# Recognition of a Cellulomonas marina Sensory Transduction Regulator by a Minibinder

The target is a sensory transduction regulator from Cellulomonas marina, possibly a single domain of that protein.

Target sequence: MARISTVSAEDVARSSDAVARSFVEESPAGWVSAELVYLELGKTGEMRAFTTGPDGRTVRVKMPMSTVDAFDSLRAAMFRPGEGAWFTATCRISAERRVSFNFDFDSEPAFSSEISLGHVLEEMQTYPRDDAHTPVWLADRLVAAREWEQRV

The binder has 66 residues.

Starting sequence: QEVKVEITMEIKKIKKKKKKKGKYLKRKINISYELSDKSNEEHKKKMKEVISLLFEALEEMSKLLQ

This is the structural model for those sequences.
Amino acid sequence: MARISTVSAEDVARSSDAVARSFVEESPAGWVSAELVYLELGKTGEMRAFTTGPDGRTVRVKMPMSTVDAFDSLRAAMFRPGEGAWFTATCRISAERRVSFNFDFDSEPAFSSEISLGHVLEEMQTYPRDDAHTPVWLADRLVAAREWEQRV
Amino acid sequence: QEVKVEITMEIKKIKKKKKKKGKYLKRKINISYELSDKSNEEHKKKMKEVISLLFEALEEMSKLLQ
Repeated sequence: MARISTVSAEDVARSSDAVARSFVEESPAGWVSAELVYLELGKTGEMRAFTTGPDGRTVRVKMPMSTVDAFDSLRAAMFRPGEGAWFTATCRISAERRVSFNFDFDSEPAFSSEISLGHVLEEMQTYPRDDAHTPVWLADRLVAAREWEQRV
Repeated sequence: QEVKVEITMEIKKIKKKKKKKGKYLKRKINISYELSDKSNEEHKKKMKEVISLLFEALEEMSKLLQ
């Protein structure tokens, strides 16, 4: 096992725990479960946080900035050259301290507004992907973005 | 405590108009565990070990497409 893999795994472990711990420590108390959704593509990101109380009612809450920073660090830590980084992470936390993460590397992220072509170029510059790791929706956007970039 | 990992990978065919135009790997990773108290070194060590094996598996599976 290479030392580079071990360093990356340490960062992933640390950042994963930081996501969950920062939310538990900095969010309003009283919930029995929480769902955090983090989307990133290029320099644009979208964050959604929801807590469910003992009565089963779910409310949207603000994601703490420390939790946003931890998600961003986690995304960087999970990048591998040619394979890109995930576009969507979902973290679920229970009052019993159970944590789960789902990372979706290849599905189109469900941004609430249209992704700009400039952000698509930024993404590929920062977290490059080869063809085997480029889904159709991204490939189509890349063609459009590269044509846009070539304008005088 | 226990750390569980699940990797889901599918080879997807790229279809445009009337012809298939290649393949890509669709990847989803699930990691589940119990959040420990601050600075639990045993938990951190287990997480690092599992994550290292996960990324090695992802790398090996990516090679199968080439």

The site comprises a target strand, Arg97 to Asp104, a neighboring helical face, Ala9 to Val24, and loops around Arg80 and His133. The binder's second strand pairs with the target strand, while its helix lies alongside. All structures and binding outcomes here are computed predictions, with no measurement behind them. Each step modifies the best design so far and is compared with it.

## Step 1: Lys23→Arg, Lys26→Ala, Tyr33→Met, Phe55→Tyr

The predicted effect of these four substitutions on binding is strongly detrimental. Binder Met33 still packs against target Val99 and Phe101 but lacks the tyrosine's hydrogen bond to target Asp17. Binder Tyr55 leaves target Met78 and Arg80 for Val12. Arg23 of the binder gains backbone bonds to target Thr134 and Val136, evidently too little compensation. The starting design stays.

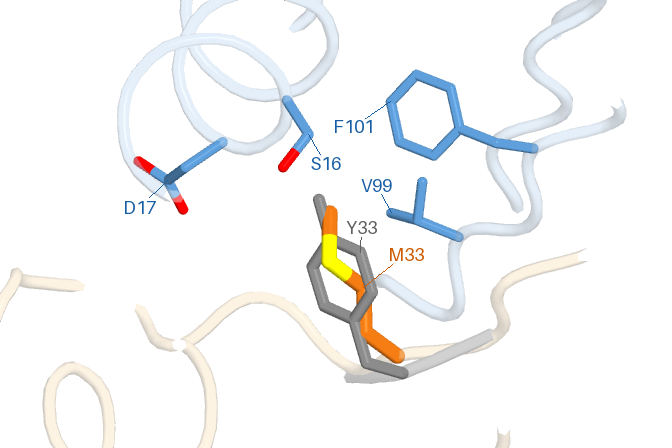
Binder Tyr33→Met beside target Ser16, Asp17, Val99 and Phe101, with the old side chain gray, the new one orange and target residues blue. Dashes in these pictures mark polar contacts in a single prediction; a bond that most other predictions lack is treated as absent in the text.

## Step 2: Ser32→Glu

The Ser32→Glu variant's engagement with the target likely remains steady. The longer side chain rests on target Ser100, which the serine only grazes. Binder Tyr33 loses its hydrogen bond to target Asp17, suggesting that this bond alone is not decisive. The substitution is not kept.

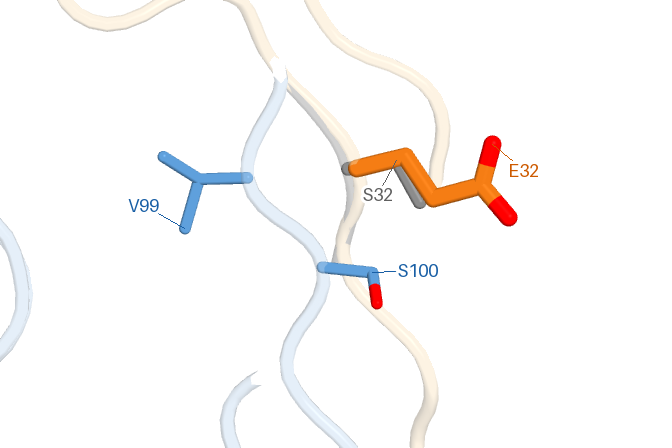
Binder Ser32→Glu beside target Val99 and Ser100.

## Step 3: Leu25→Met, Ile29→Asn, Leu35→Lys, Leu53→Arg

This variant is expected to lose much of its affinity, and it is set aside. No reliable binding arrangement emerges, so any explanation rests on the old contacts. Binder Ile29 lies against target Phe103 and Phe105, a poor setting for polar asparagine. Binder Leu35 lies against target Arg21 and Arg97, which could repel lysine.

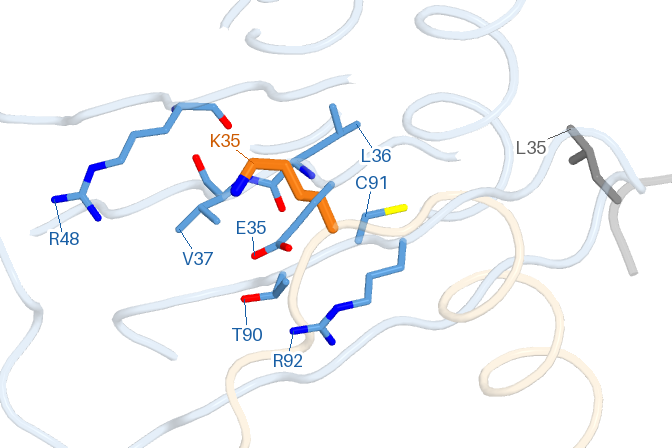
Binder Leu35→Lys, with the variant overlaid on the earlier design's pose and target Glu35, Leu36, Val37, Arg48, Thr90, Cys91 and Arg92 drawn.

## Step 4: Tyr33→Asp

With Tyr33→Asp introduced, predicted affinity falls sharply. Aspartate preserves the backbone bond to target Val99 but gives up both the packing on target Val99 and Phe101 and the bond to target Asp17. This lone substitution shows that the side chain matters: a short acid probably leaves a hydrophobic patch uncovered while bringing negative charge near another acid. Tyrosine stays.

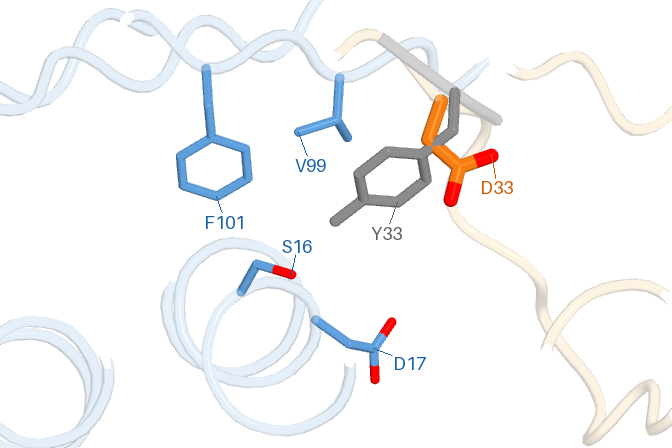
Binder Tyr33→Asp beside target Ser16, Asp17, Val99 and Phe101.

## Step 5: Ile31→Leu, Ser36→Leu, His43→Leu, Glu59→Asp

Put simply, the model has this variant sticking to the target about as before. Binder Leu31 adds packing on target Phe101, and binder Asp59 preserves the salt bridge to target Arg80, although it approaches like-charged target Glu83. Target Asp17 loses its bonds from binder positions 33 and 43. Gains and losses may cancel, and nothing is carried forward.

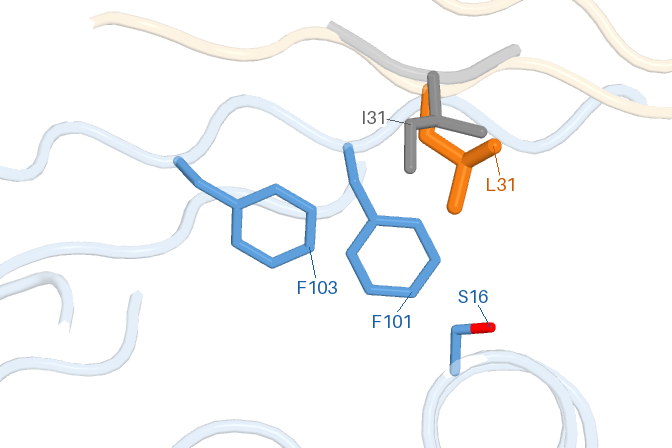
Binder Ile31→Leu beside target Ser16, Phe101 and Phe103.

## Step 6: Lys26→Ile, Ile29→Leu, Ile31→Leu, Phe55→Met

In this binder, the four substitutions reduce predicted binding and are dropped. Leu31 again reaches target Phe101, but binder Leu29 covers only target Phe103, whereas isoleucine also covers Phe105. Binder Met55 retains target Arg80 but loses Met78. Thinner hydrophobic packing may explain the decline, since even isomeric side chains fill space differently.

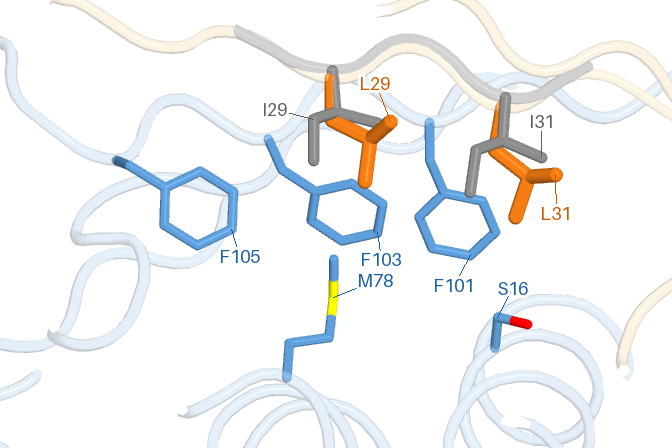
Binder Ile29→Leu and Ile31→Leu beside target Phe101, Phe103 and Phe105.

## Step 7: Arg27→Tyr, Ile31→Thr, Glu34→Ala, Glu56→Gln

The computed effect of this combination is severely detrimental, and the model cannot place the variant with confidence. Binder Arg27 normally forms a salt bridge with target Asp106, bonds to the backbone of target Glu83 and packs against target Phe105 and His133. Neutral tyrosine cannot reproduce that network, a plausible cause among several. The starting design stands.

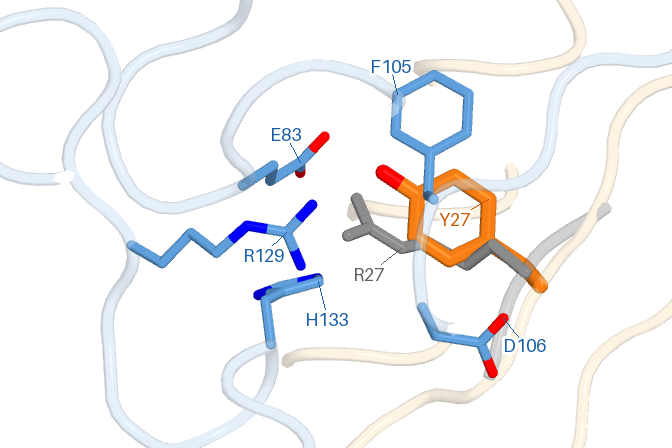
Binder Arg27→Tyr beside target Glu83, Phe105, Asp106, Arg129 and His133.

## Step 8: Ile31→Glu, Ser32→Gln, Glu34→Val, Phe55→Glu

This variant's engagement with the target likely fades markedly, and it is discarded. Binder Glu31 keeps its backbone bond but sets a charge beside hydrophobic target Phe101, where shedding water is probably costly. Binder Val34 largely lets go of target Arg97. A new salt bridge from binder Glu55 to target Arg80 does not rescue the combination.

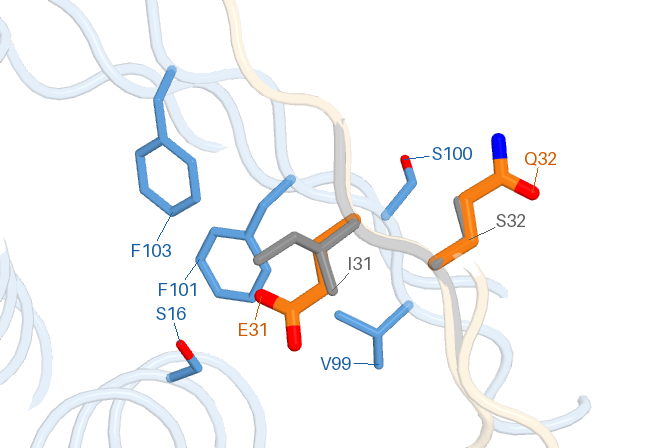
Binder Ile31→Glu and Ser32→Gln beside target Val99, Ser100, Phe101 and Phe103.

## Step 9: Asn30→Asp, Ile31→Val, Leu35→Tyr, Glu56→His

The variant is predicted to lose considerable affinity and is not kept. The contacts do little to explain this. Binder Asp30 gains a hydrogen bond to target Asn102, and binder Tyr35 gains one to target Arg21. The losses look modest: binder Tyr24 leaves target Thr134, and binder Ser36 loses its backbone bond to target Arg97.

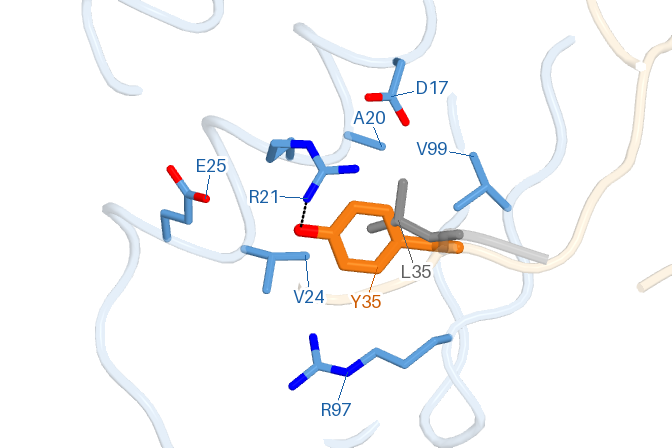
Binder Leu35→Tyr beside target Ala20, Arg21, Arg97 and Val99.

## Step 10: Lys26→Met, Tyr33→Leu, Lys38→Phe, Glu56→Tyr

With these substitutions introduced, modelled affinity drops steeply, so the starting design remains. Although hydrophobic, binder Leu33 retains only the backbone bond to target Val99. Nearby, binder Leu35 loses its packing on target Arg21 and Arg97. This end of the strand appears to loosen, despite binder Phe38 reaching target Asp17.

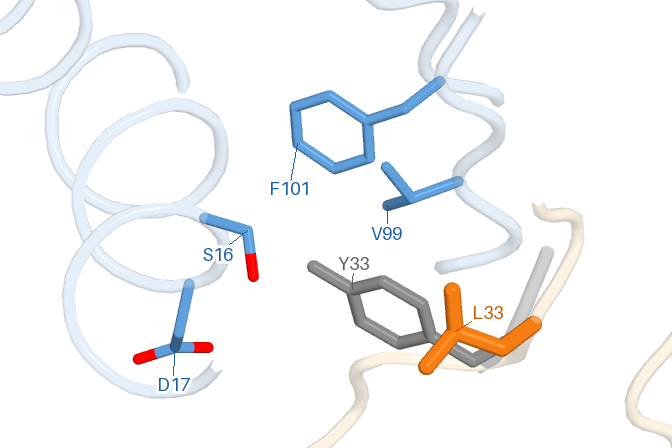
Binder Tyr33→Leu beside target Ser16, Asp17, Val99 and Phe101.

## Step 11: Leu25→Ile, Glu34→Gln, Asp37→Tyr, Phe55→Glu

Put simply, this variant is expected to hold the target about as tightly as before. Binder Ile25 trades a backbone bond to target Ala132 for packing on target Asp106, His133 and Pro135. Binder Gln34 bonds to the backbone of target Glu96 and Arg97. Binder Glu55 settles on target Ala9, so phenylalanine there seems dispensable, at least in this combination. None is retained.

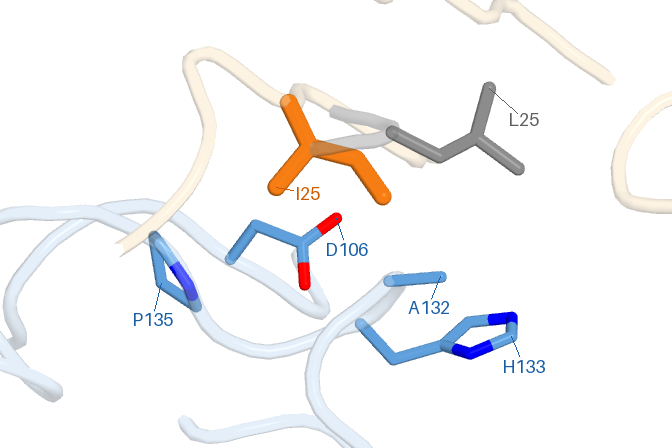
Binder Leu25→Ile beside target Asp106, Ala132, His133 and Pro135.

## Step 12: Leu25→Lys, Ser32→Ile, Tyr33→Ile, Glu34→Trp

In this binder, the group reduces computed binding and is left behind. Binder Ile33 covers target Val99 but misses Phe101 and Asp17, and binder Lys25 loses the backbone bond to target Ala132. Binder Ile32 and Trp34 both lean on target Arg98, apparently without making up the difference.

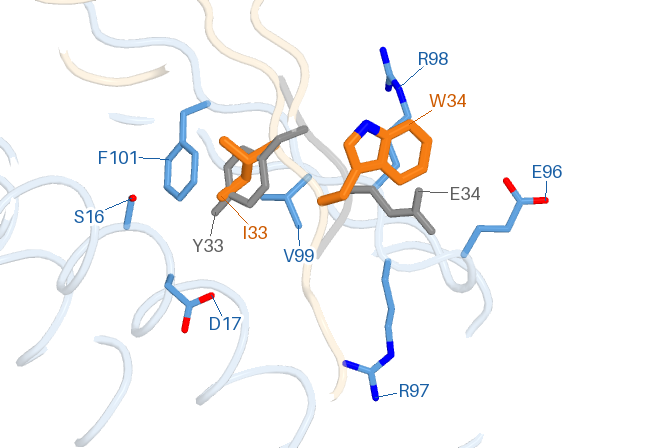
Binder Tyr33→Ile and Glu34→Trp beside target Asp17, Arg97, Arg98, Val99 and Phe101.

## Step 13: Lys38→Arg, Phe55→Ala, Glu56→Arg, Ser62→Thr

The predicted effect of these substitutions is detrimental, and they are not kept. Binder Ala55 is too short to maintain packing on target Met78 and Arg80, which may leave a gap. Binder Arg38 adds contact with like-charged target Arg21, while binder Thr62 preserves the hydrogen bond to target His133.

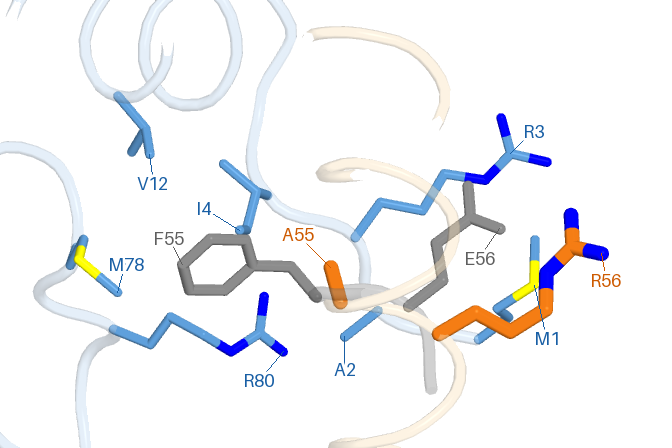
Binder Phe55→Ala and Glu56→Arg beside target Val12, Met78 and Arg80.

## Step 14: Lys23→Phe, Tyr24→Phe, Arg27→Lys, Ser32→Leu

This variant's engagement with the target likely fades, leaving the starting design ahead. Binder Lys27 keeps a positive charge, but its salt bridge moves from target Asp106 to Glu83, and it no longer packs against target His133. Arginine's broad, flat tip may serve this junction better, although binder Phe24 also rearranges contacts with the same loops.

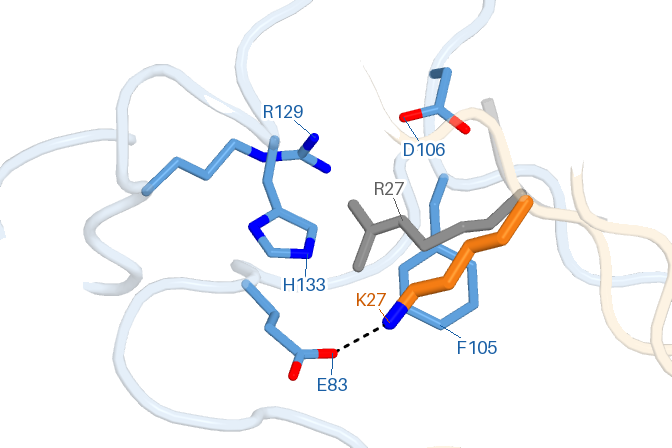
Binder Arg27→Lys beside target Glu83, Phe105, Asp106, Arg129 and His133.

## Step 15: Ile14→Phe, Tyr24→Arg, Phe55→His, Ser62→His

The variant is expected to lose affinity and is set aside. Binder Phe14 and Arg24 make no lasting contact, whereas their predecessors together cover target Ala132, Thr134, Pro135 and Val136. Binder His55 only brushes target Ala9. The lost packing probably outweighs a new hydrogen bond from binder His62 to target Glu83.

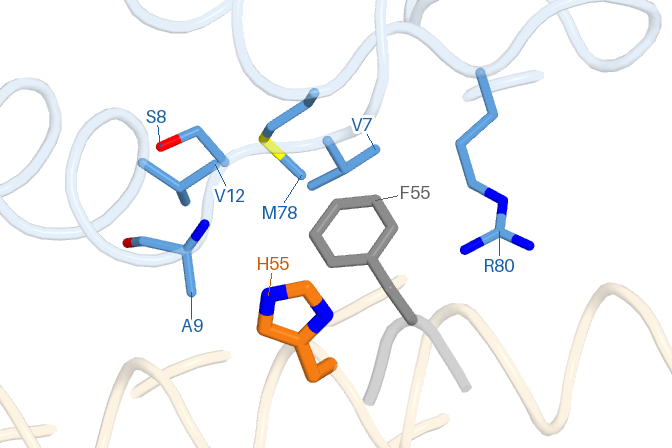
Binder Phe55→His beside target Ala9, Val12, Met78 and Arg80.

## Step 16: Lys19→Arg, Leu25→Phe, Ile31→Leu, Glu59→Asp

With these substitutions introduced, predicted affinity rises, and the variant becomes the best design so far. Binder Phe25 keeps the backbone bond to target Ala132 while adding packing on target Ala132 and His133. Binder Leu31 packs against target Phe101, Asp59 still pairs with target Arg80, and Arg19 makes no lasting contact. Extra packing with strand pairing intact is a plausible explanation, but no single substitution can be credited.

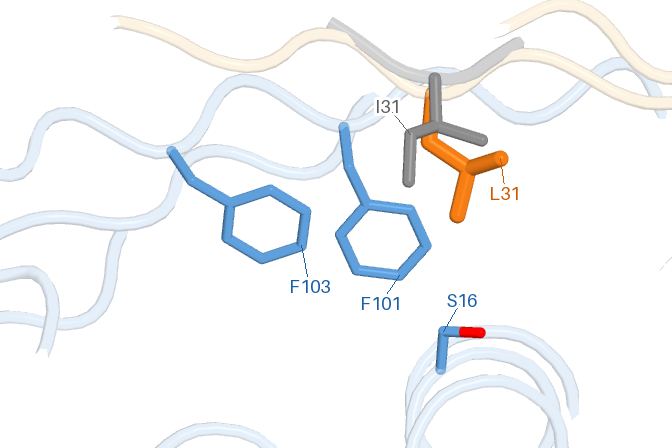
Binder Ile31→Leu beside target Ser16, Phe101 and Phe103.

## Step 17: Lys23→Tyr

Put simply, Lys23→Tyr makes the binder stick more tightly in the model, and it joins the best design so far. Like the lysine, the tyrosine only skims target Asp131 and Ala132. The gains lie elsewhere: binder Lys16 forms a salt bridge with target Asp140, and binder Arg19 bonds to the backbone of target Asp131 and Thr134. The substitution may act indirectly by repositioning that binder loop.

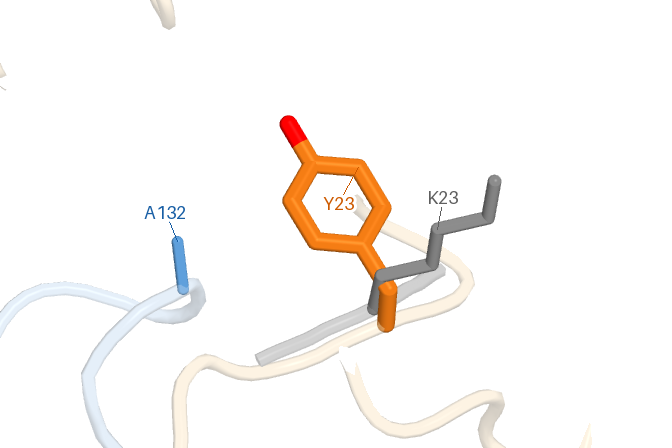
Binder Lys23→Tyr beside target Ala132.

## Step 18: Phe25→Tyr, Lys28→Arg, Tyr33→Pro, Phe55→Tyr

In this binder, the four substitutions greatly reduce predicted binding and are dropped. Proline has no backbone amide hydrogen to donate, and binder Pro33 loses the strand bond to target Val99 along with the bonds to target Ser16 and Asp17. Binder Tyr25 loses its hold on target Ala132 and His133. These losses probably overwhelm a new salt bridge between binder Arg28 and target Asp104.

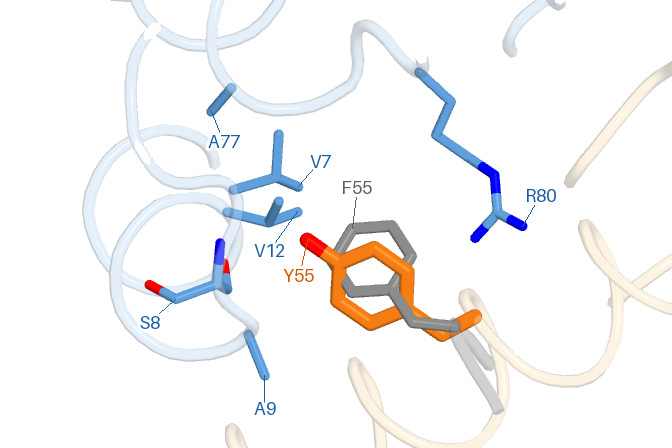
Binder Phe55→Tyr beside target Val7, Ser8, Ala9 and Val12.

## What the target wants from a binder

The best design overall comes from step 17 and carries Lys19→Arg, Lys23→Tyr, Leu25→Phe, Ile31→Leu and Glu59→Asp. It is predicted to bind better than the starting design, with a confidently modelled interface.

Final sequence: QEVKVEITMEIKKIKKKKRKKGYYFKRKINLSYELSDKSNEEHKKKMKEVISLLFEALDEMSKLLQ

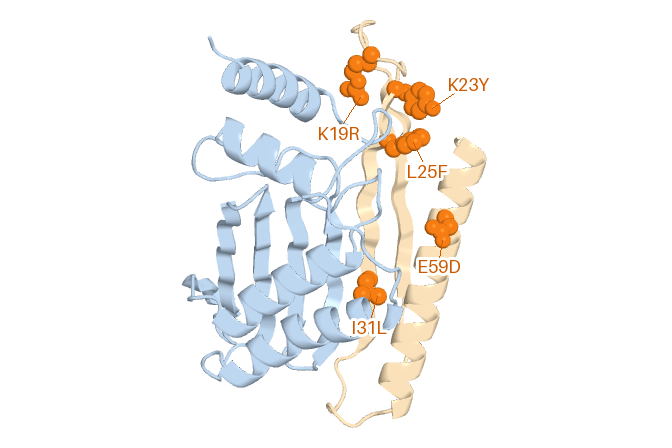
The whole final complex, with the target pale blue, the binder pale orange and side chains that differ from the start as orange spheres.

The predictions favor an unbroken strand pairing, in which binder positions 27, 29, 31, 33 and 35 bond to the backbone of target Phe105, Phe103, Phe101, Val99 and Arg97, respectively. The preferred side chains are arginine at 27 for the junction near target Asp106, isoleucine and leucine at 29 and 31 for the target's phenylalanines, and leucine at 35. At 33 they favor tyrosine, which combines packing with hydrogen bonding; every variant replacing it is predicted to bind less well.

Around the strand, the best design sets aromatic residues at binder positions 23 to 25, with basic residues at 16 and 19 reaching the target's Asp131 to Asp140 segment. The binder's helix covers target Val7, Ala9, Val12 and Ala13 using Met47, Ile51 and Phe55, and offers an acid at 59 to target Arg80.

The predictions argue most directly against aspartate at binder position 33. More tentatively, because these substitutions come in groups, they discourage proline there, polar or charged residues at 29 and 31, replacement of Arg27, and lysine at 35 between the target's arginines.